The starting design was a 116-residue nanobody that sat against helices and adjoining loops of its target, 2-amino-4-hydroxy-6-hydroxymethyldihydropteridine pyrophosphokinase from a Marinimicrobia bacterium.

Target: MTEPIQAFLSLGSNLGDPASQIHSALNKMRNHPLISVERLSALYRTEPVDAPGQSDFINCAVELFTDLNPESLLAVCLEIEEQSGRIRSGKKNAPRTLDIDIIFYGDVQLDTNTLRIPHPRYMNRRFVLEPLAEIAPNFICPDTGFTSAEALNRCGDRSRVELLESEVLA

Starting design: EVQLVESGGGLVQAGGSLRLSCAASGSNVRSSWIGWYRQAPGKQRVVVASIFSIGLIEYSNSVKGRFTISRDNAKNTVYLQMNSLKPEDTAVYYCWLLNFLFDVYWGQGTQVTVSS

In silico complex, binder last:
């Protein structure tokens, strides 16, 4: 175990009450003794990607500090996702109840069968980059050397990403 | 109701060993995150170790290689084997448990004193 590591997550939900799903997930993260939630972005309404016929998503970015290694942080994310989906799953290819992705874990670059950090597609996902640039515009992306703000400016994804007012970290 | 009972603390000379136990009731250790933190007098508490499964074990740098966390599901108990103890390891050691609903519970603590 090293000193607490800065990590960035992307949360998304498009089923039931998406904002409530995201807030519930954040409360679970805050209760973990090895996780300290530092900042939350506002909530954004976003166009679904690779999910034709599904409703818009609500997305946000989370900055946290953790004593967990990357695989253990992934396990927490998966447990929270499973809790959210347990009640609502029942169909193959059903809309996701809650998605939690690890975007960055310090300056680590990791590519295993179960985990890729930085997230392999974050540079092409406006719904990741807009919330990230809101809370951490000067964060240096370890794979490219761009700041988060520069990554957003270079993003070719023109999908609709719409700020929802007044959703800030309390 | 969830209860955590720590035991196994005491006085030991530097270089010695102790085994701490955290017996849980009201929650299943197999499906929980469980760990230890410690607090030395006048210091902030710090993380020592945690376990979720055999492959998901964390240690602080100060104890890595000397301490081992383990779980006995049949006894619903988590252990901290502390070897090669140093005076710097003197602290109250607290067990904690995070259940599947992400509710956190804390033990009362057990004193470990390492004399030089």
């Amino acid at each position: 175990m090293t000193e607490p590591i800065q990590a960035f997550l992307s949360l998304g939900s498009n089923l039931g009450d998406p904002a409530s799903q995201i807030h519930s997930a954040l409360n679970k993260m805050r209760n973990h003794p090895l996780i300290s939630v530092e900042r939350l972005s506002a909530l954004y309404r976003t166009e679904p990607v690779d999910a034709p016929g599904q409703s818009d998503f609500i997305n946000c970015a989370v900055e946290l500090f953790t004593d967990l290694n990357p695989e253990s942080l992934l396990a927490v994310c998966l447990e929270i996702e499973e809790q959210s989906g347990r009640i609502r799953s029942g169909k193959k290819n059903a809309p996701r109840t809650l998605d939690i992705d690890i975007i960055f874990y310090g300056d680590v670059q990791l590519d295993t069968n179960t985990l890729r950090i930085p997230h392999p597609r974050y540079m092409n996902r406006r719904f990741v980059l807009e919330p990230l640039a809101e809370i951490a515009p000067n964060f240096i992306c370890p794979d490219t050397g761009f700041t988060s703000a520069e990554a957003l400016n270079r993003c070719g994804d023109r999908s609709r990403v719409e700020l929802l007012e007044s959703e800030v970290l309390a | 109701e969830v209860q955590l009972v720590e035991s196994g603390g005491g006085l030991v000379q530097a270089g010695g060993s102790l085994r701490l136990s955290c017996a849980a009731s009201g929650s299943n250790v197999r499906s929980s995150w469980i760990g230890w933190y410690r607090q030395a007098p006048g210091k902030q508490r710090v993380v020592v170790a945690s376990i979720f499964s055999i492959g998901l074990i964390e240690y602080s740098n100060s104890v890595k290689g000397r301490f081992t966390i383990s779980r006995d599901n049949a006894k619903n108990t988590v252990y901290l084997q502390m070897n090669s103890l140093k005076p710097e390891d003197t602290a109250v050691y607290y067990c904690w448990l995070l259940n599947f609903l992400f509710d956190v519970y804390w033990g009362q603590g057990t004193q470990v004193t390492v004399s030089s």

All structures and outcomes described here came from model predictions, and none from experiment. Numbering is sequential along each chain rather than by an antibody scheme, and residues belong to the binder unless marked as the target's.

In CDR1, W33 lay against target H32, L68, S72, A75 and V76, while E58 in CDR2 hydrogen-bonded to target N69 and S72. In CDR3, W96 and L98 covered the target stretch from N31 to L34, and F102 rested among target K28, V76, E79 and I80. Each variant was built from, and compared with, the incumbent, meaning the best design so far.

Variant 1 combined F100Y, L101R and F102Y in CDR3. F100 had touched target Q83, L101 had grazed target K28 and Q83, and F102 had lain against the nonpolar target V76 and I80. Computed binding went down sharply, and the nanobody could not be placed reliably. Added polarity may have suited this patch poorly, though no single substitution could be blamed.

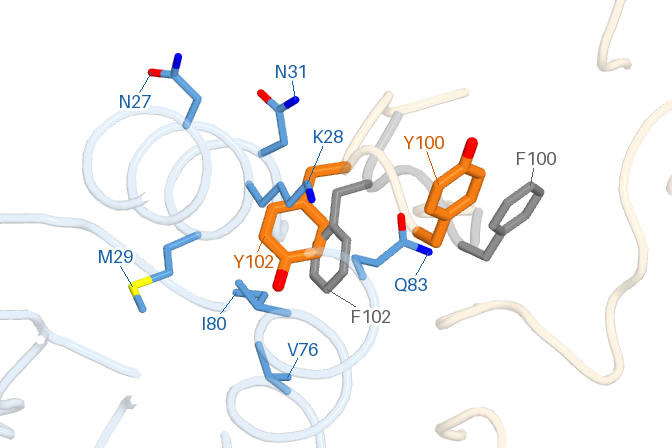
F102Y and F100Y, overlaid on the earlier pose near target K28, V76, I80 and Q83, with old side chains gray, new ones orange and target residues blue. These views use one predicted model apiece and draw its polar contacts as dashes; the text follows the consensus of the predictions, so the two can differ.

Variant 2 carried I34V, S53R and E58D. Of the old residues, only E58 had made steady contact, with target L68, N69 and S72. The combination was predicted to strengthen binding and became the incumbent. R53 formed a salt bridge with target E79, the shorter D58 kept the hydrogen bonds, and V34 stayed off the interface. The new charge pair plausibly helped, but its contribution was not isolated.

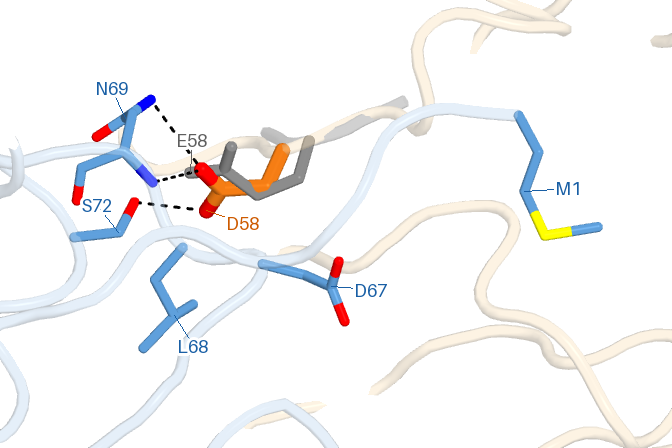
E58D beside target L68, N69 and S72.

Variant 3 introduced R53H, L98F and L101A. R53 had paired with target E79, L98 had covered target N31, H32 and P33, and L101 had brushed target K28. This design was expected to be a much weaker binder. H53 made a hydrogen bond in place of the salt bridge. F98 kept leucine's partners, but F102 lost target V76 and D58 lost target L68, suggesting that the bulkier ring shifted the interface.

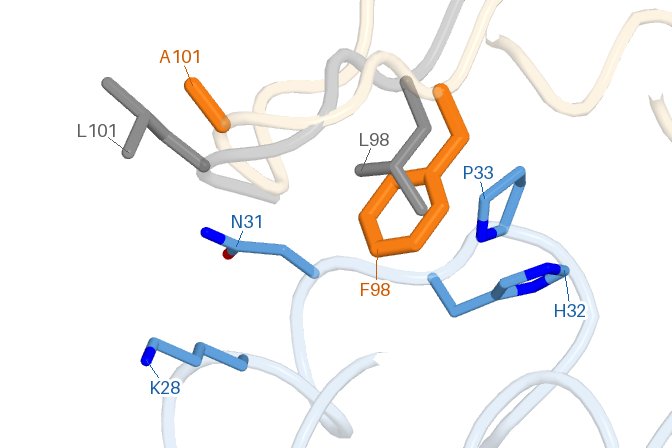
L98F and L101A with target K28, N31, H32 and P33.

In variant 4, W33S removed the ring lying against target H32, A75 and V76, S50Y enlarged a residue at the edge of target L34 and L68, and L98V shortened the side chain over target N31 to P33. Computed binding was essentially unchanged, and the incumbent stayed. S33 made no steady contact, but Y50 settled against target L34, L68 and S72 and hydrogen-bonded to target S72 and the N69 backbone, bonds that D58 gave up. F52 also gained contacts, so neighbouring aromatics probably compensated for the tryptophan.

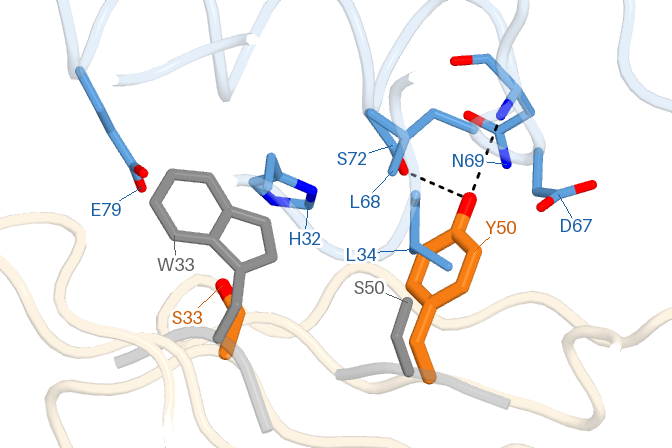
S50Y and W33S among target H32, L34, L68, N69 and S72.

Variant 5 paired W33H with L56Y, replacing the same tryptophan and a CDR2 leucine that had touched target E71. By the model, it was far less likely to bind. H33 hydrogen-bonded to target H32 and Y56 to target N69, while D58 lost its bond to the target N69 backbone. The new polar contacts apparently did not make up for tryptophan's broad nonpolar face.

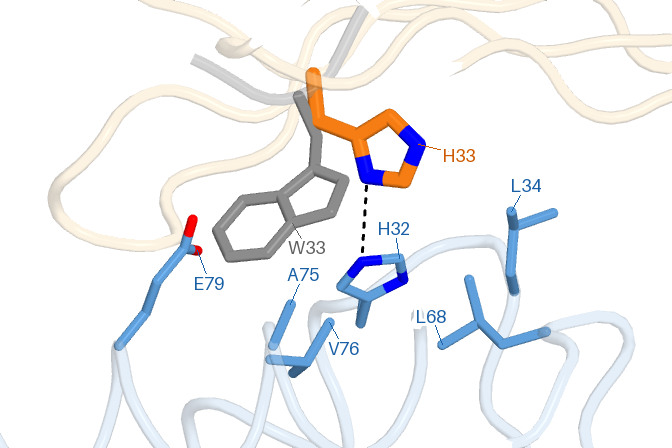
W33H near target H32, L68, A75 and V76.

Variant 6 altered aromatics in every CDR through W33F, F52V and F102Y. W33 and F102 had shared target V76, and F52 had leaned on target A75 and E79. The set was predicted to be very harmful. F33 contacted target H32, L34 and L68, V52 only skimmed target S72, and Y102 gained a hydrogen bond to target E79. Neither new ring retained target V76, and uncovering it may have been costly.

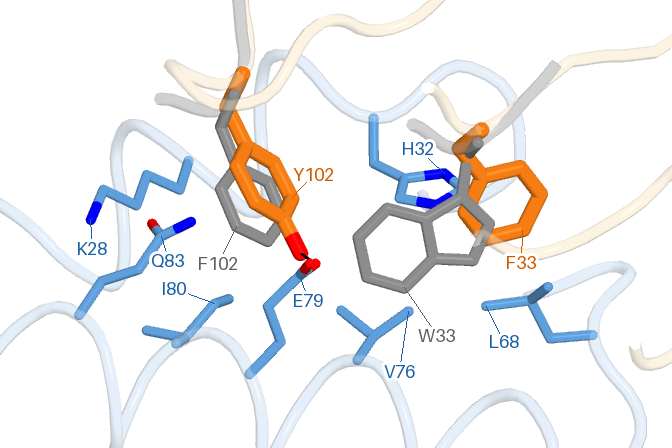
F102Y and W33F with target K28, H32, V76, E79 and I80.

Variant 7 made the substitutions R53H and F100N, where arginine had paired with target E79 and phenylalanine had lightly touched target Q83. They were predicted to be harmless, but brought no gain and were not kept. H53 had no steady partner, and N100 made a backbone hydrogen bond to target Q83. The salt bridge thus seemed dispensable here, which made R53H alone an unlikely explanation for variant 3.

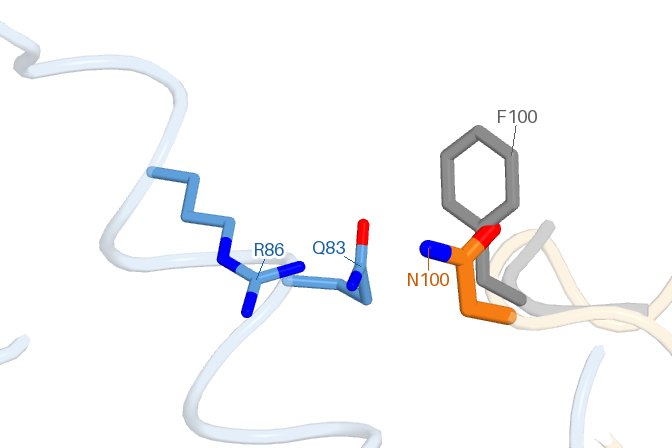
F100N beside target Q83 and R86.

Variant 8 comprised R53D, L56Y and L98I, at positions that had contacted target E79, target E71 and target N31 to P33, respectively. Computed binding fell steeply, leaving no dependable bound arrangement. Repulsion between D53 and target E79 was a reasonable suspect, although the other substitutions could have contributed.

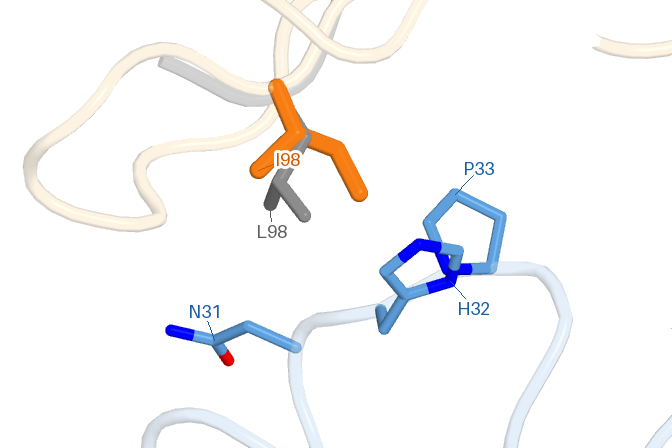
L98I with target N31, H32 and P33.

Variant 9 joined F52S to N99D. F52 had rested on target A75 and E79, whereas N99 in CDR3 had no steady partner. The result was expected to be a stronger binder, and both substitutions were carried forward. Neither new residue steadily touched the target, but W33 gained target L68 and a hydrogen bond to target E79, against which R53 now also lay. Removing the phenyl ring may have given these neighbours room to settle.

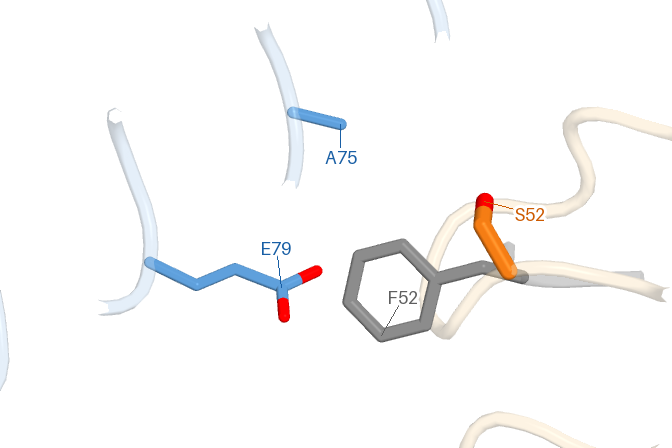
F52S near target A75 and E79.

Variant 10 contained R53N, L56Y and V104T. R53 had engaged target E79, L56 had touched target E71, and V104 had just reached target N31 and P33. These substitutions were predicted to weaken binding greatly. Y56 spread over target E71, S72 and A75, and T104 hydrogen-bonded to the target N31 backbone. However, the salt bridge disappeared, and W33 lost target L68, S72 and its bond to target E79, losses that probably outweighed the gains.

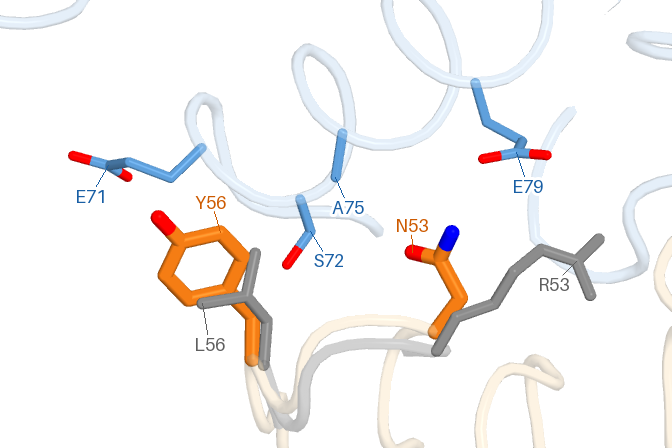
L56Y and R53N along target E71, S72, A75 and E79.

Variant 11 brought together V29I, S50G and L101E. S50 had rested against target L34, while V29 and L101 had lacked steady contacts. Computed binding went up, making this the incumbent. I29 remained off the interface, G50 only grazed target L34, and E101 brushed target Q83. L98 gained contact with target P33 as W106 lost it. These small shifts did not explain the improvement.

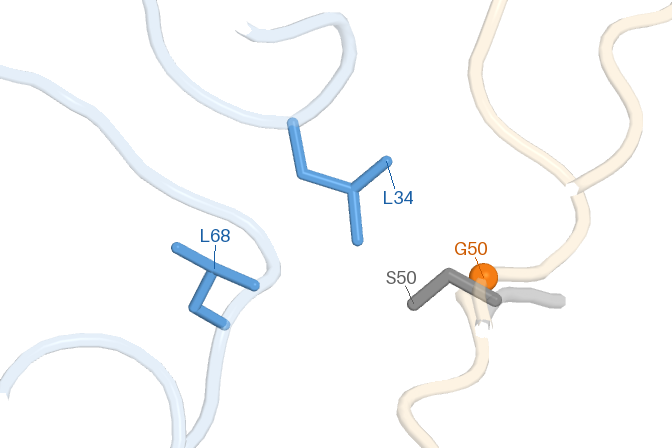
S50G beside target L34 and L68.

Variant 12 carried D58H, F100L and F102L. D58 had hydrogen-bonded to target N69 and S72, F100 had held target Q83, and F102 had spanned target K28, V76, E79, I80 and Q83. The model judged binding much less likely and gave no trustworthy placement. Leucine may have underfilled the site of F102, and histidine may have fitted poorly where aspartate had accepted hydrogen bonds.

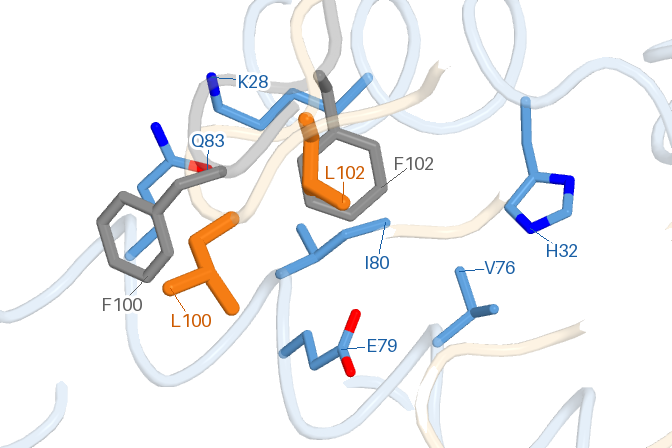
F102L and F100L among target K28, V76, I80 and Q83.

In variant 13, R53N, F100T and F102T replaced the arginine at target E79 and the same two phenylalanines with small polar residues. A far weaker binder was expected, and its position on the target was uncertain. Because variant 7 had tolerated substitutions at 53 and 100, loss of the F102 ring was the likeliest cause.

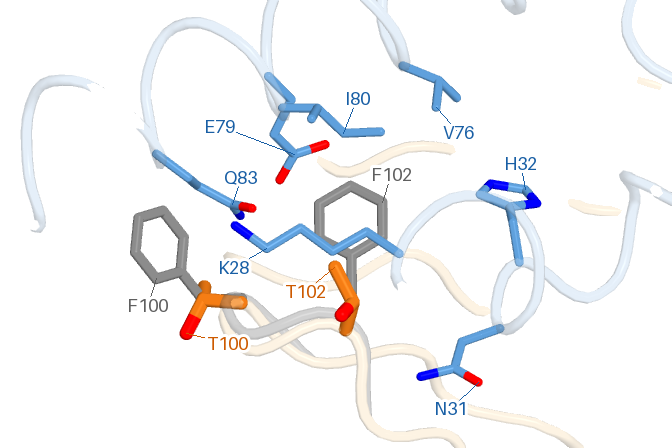
F102T and F100T with target K28, V76, E79, I80 and Q83.

Variant 14 combined R53Y, W96L and V104N. R53 had paired with target E79, W96 had covered target P33 and L34, and V104 had skimmed target N31 and P33. Together they were predicted to be severely harmful, and no reliable complex emerged. Reduced nonpolar cover over the target loop may have compounded the loss of the charge pair.

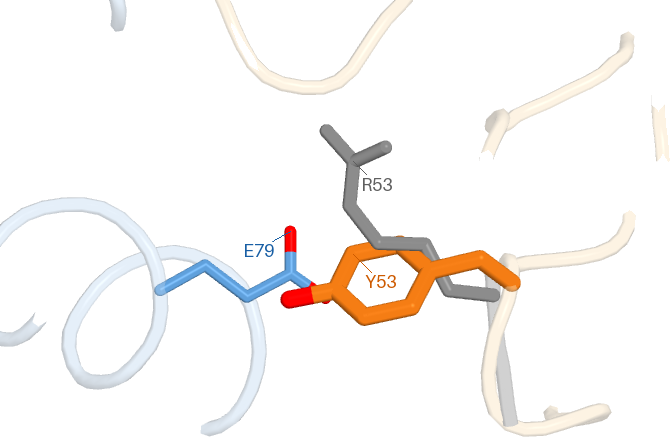
R53Y, overlaid on the earlier pose beside target E79.

Variant 15 introduced D58K and L98K, where aspartate had bonded to target N69 and S72 and leucine had lain across target N31 to P33. Computed binding dropped a long way, with no clear docking geometry. Lysine's charged side chain cannot accept hydrogen bonds as aspartate does and is costly to bury in place of leucine, so either substitution could have been responsible.

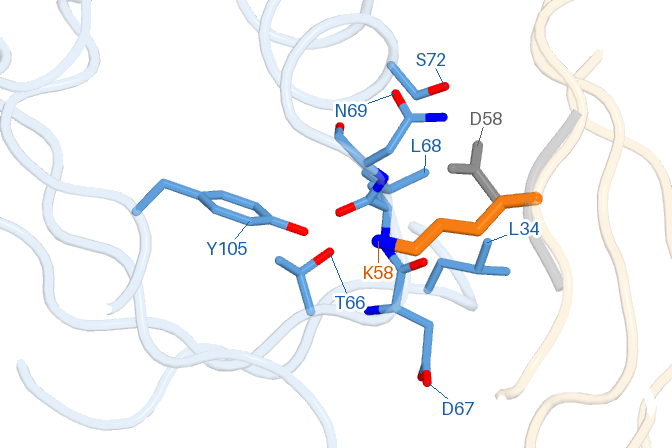
D58K, overlaid on the earlier pose near target D67, L68, N69 and S72.

Variant 16 consisted of L56F, D58G and F100I. L56 had touched target E71, D58 had engaged target L68, N69 and S72, and F100 had lain against target Q83. The substitutions were predicted to weaken binding markedly. F56 met target S72, I100 kept only the backbone hydrogen bond to target Q83, and G58 had no steady contact. Losing aspartate's hydrogen bonds, without a substitute like Y50 in variant 4, probably mattered most.

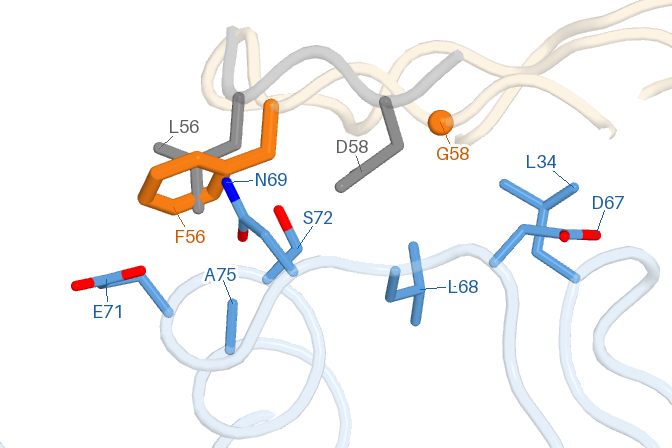
D58G and L56F with target L68, N69, E71 and S72.

The best design overall was variant 11, which carried V29I, I34V, S50G, F52S, S53R, E58D, N99D and L101E. It was expected to be a much stronger binder than the starting design, and its interface was modelled with confidence.

Final design: EVQLVESGGGLVQAGGSLRLSCAASGSNIRSSWVGWYRQAPGKQRVVVAGISRIGLIDYSNSVKGRFTISRDNAKNTVYLQMNSLKPEDTAVYYCWLLDFEFDVYWGQGTQVTVSS

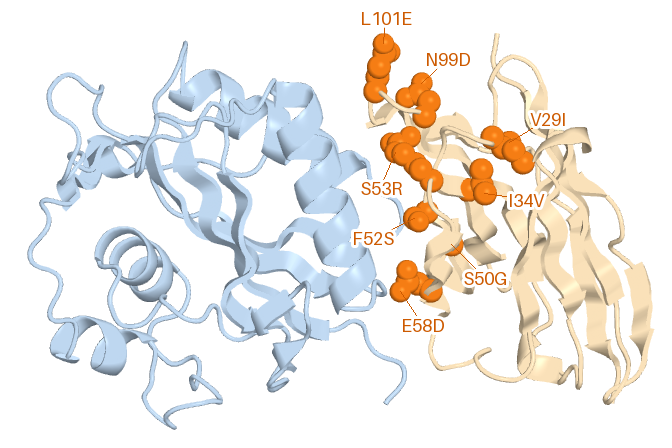
The whole final complex, with the target pale blue, the binder pale orange and side chains that differ from the start as orange spheres.

Taken together, the predictions favored a nonpolar core with well-placed polar partners, although every substitution was assessed alongside others. The core comprised F102 against target V76 and I80, W33 across target H32, L68 and V76, and W96 with a modest aliphatic residue at 98 over target N31 to L34. Around it, they favored aspartate at 58 to accept hydrogen bonds from target N69 and S72, leucine at 56, small residues at 50 and 52 when W33 was present, and, less strictly, arginine at 53 facing target E79. They disfavored combinations that shrank or hydroxylated F102, reduced W33 without a compensating aromatic, removed the carboxylate at 58, put an aromatic at 56, or placed an acid at 53.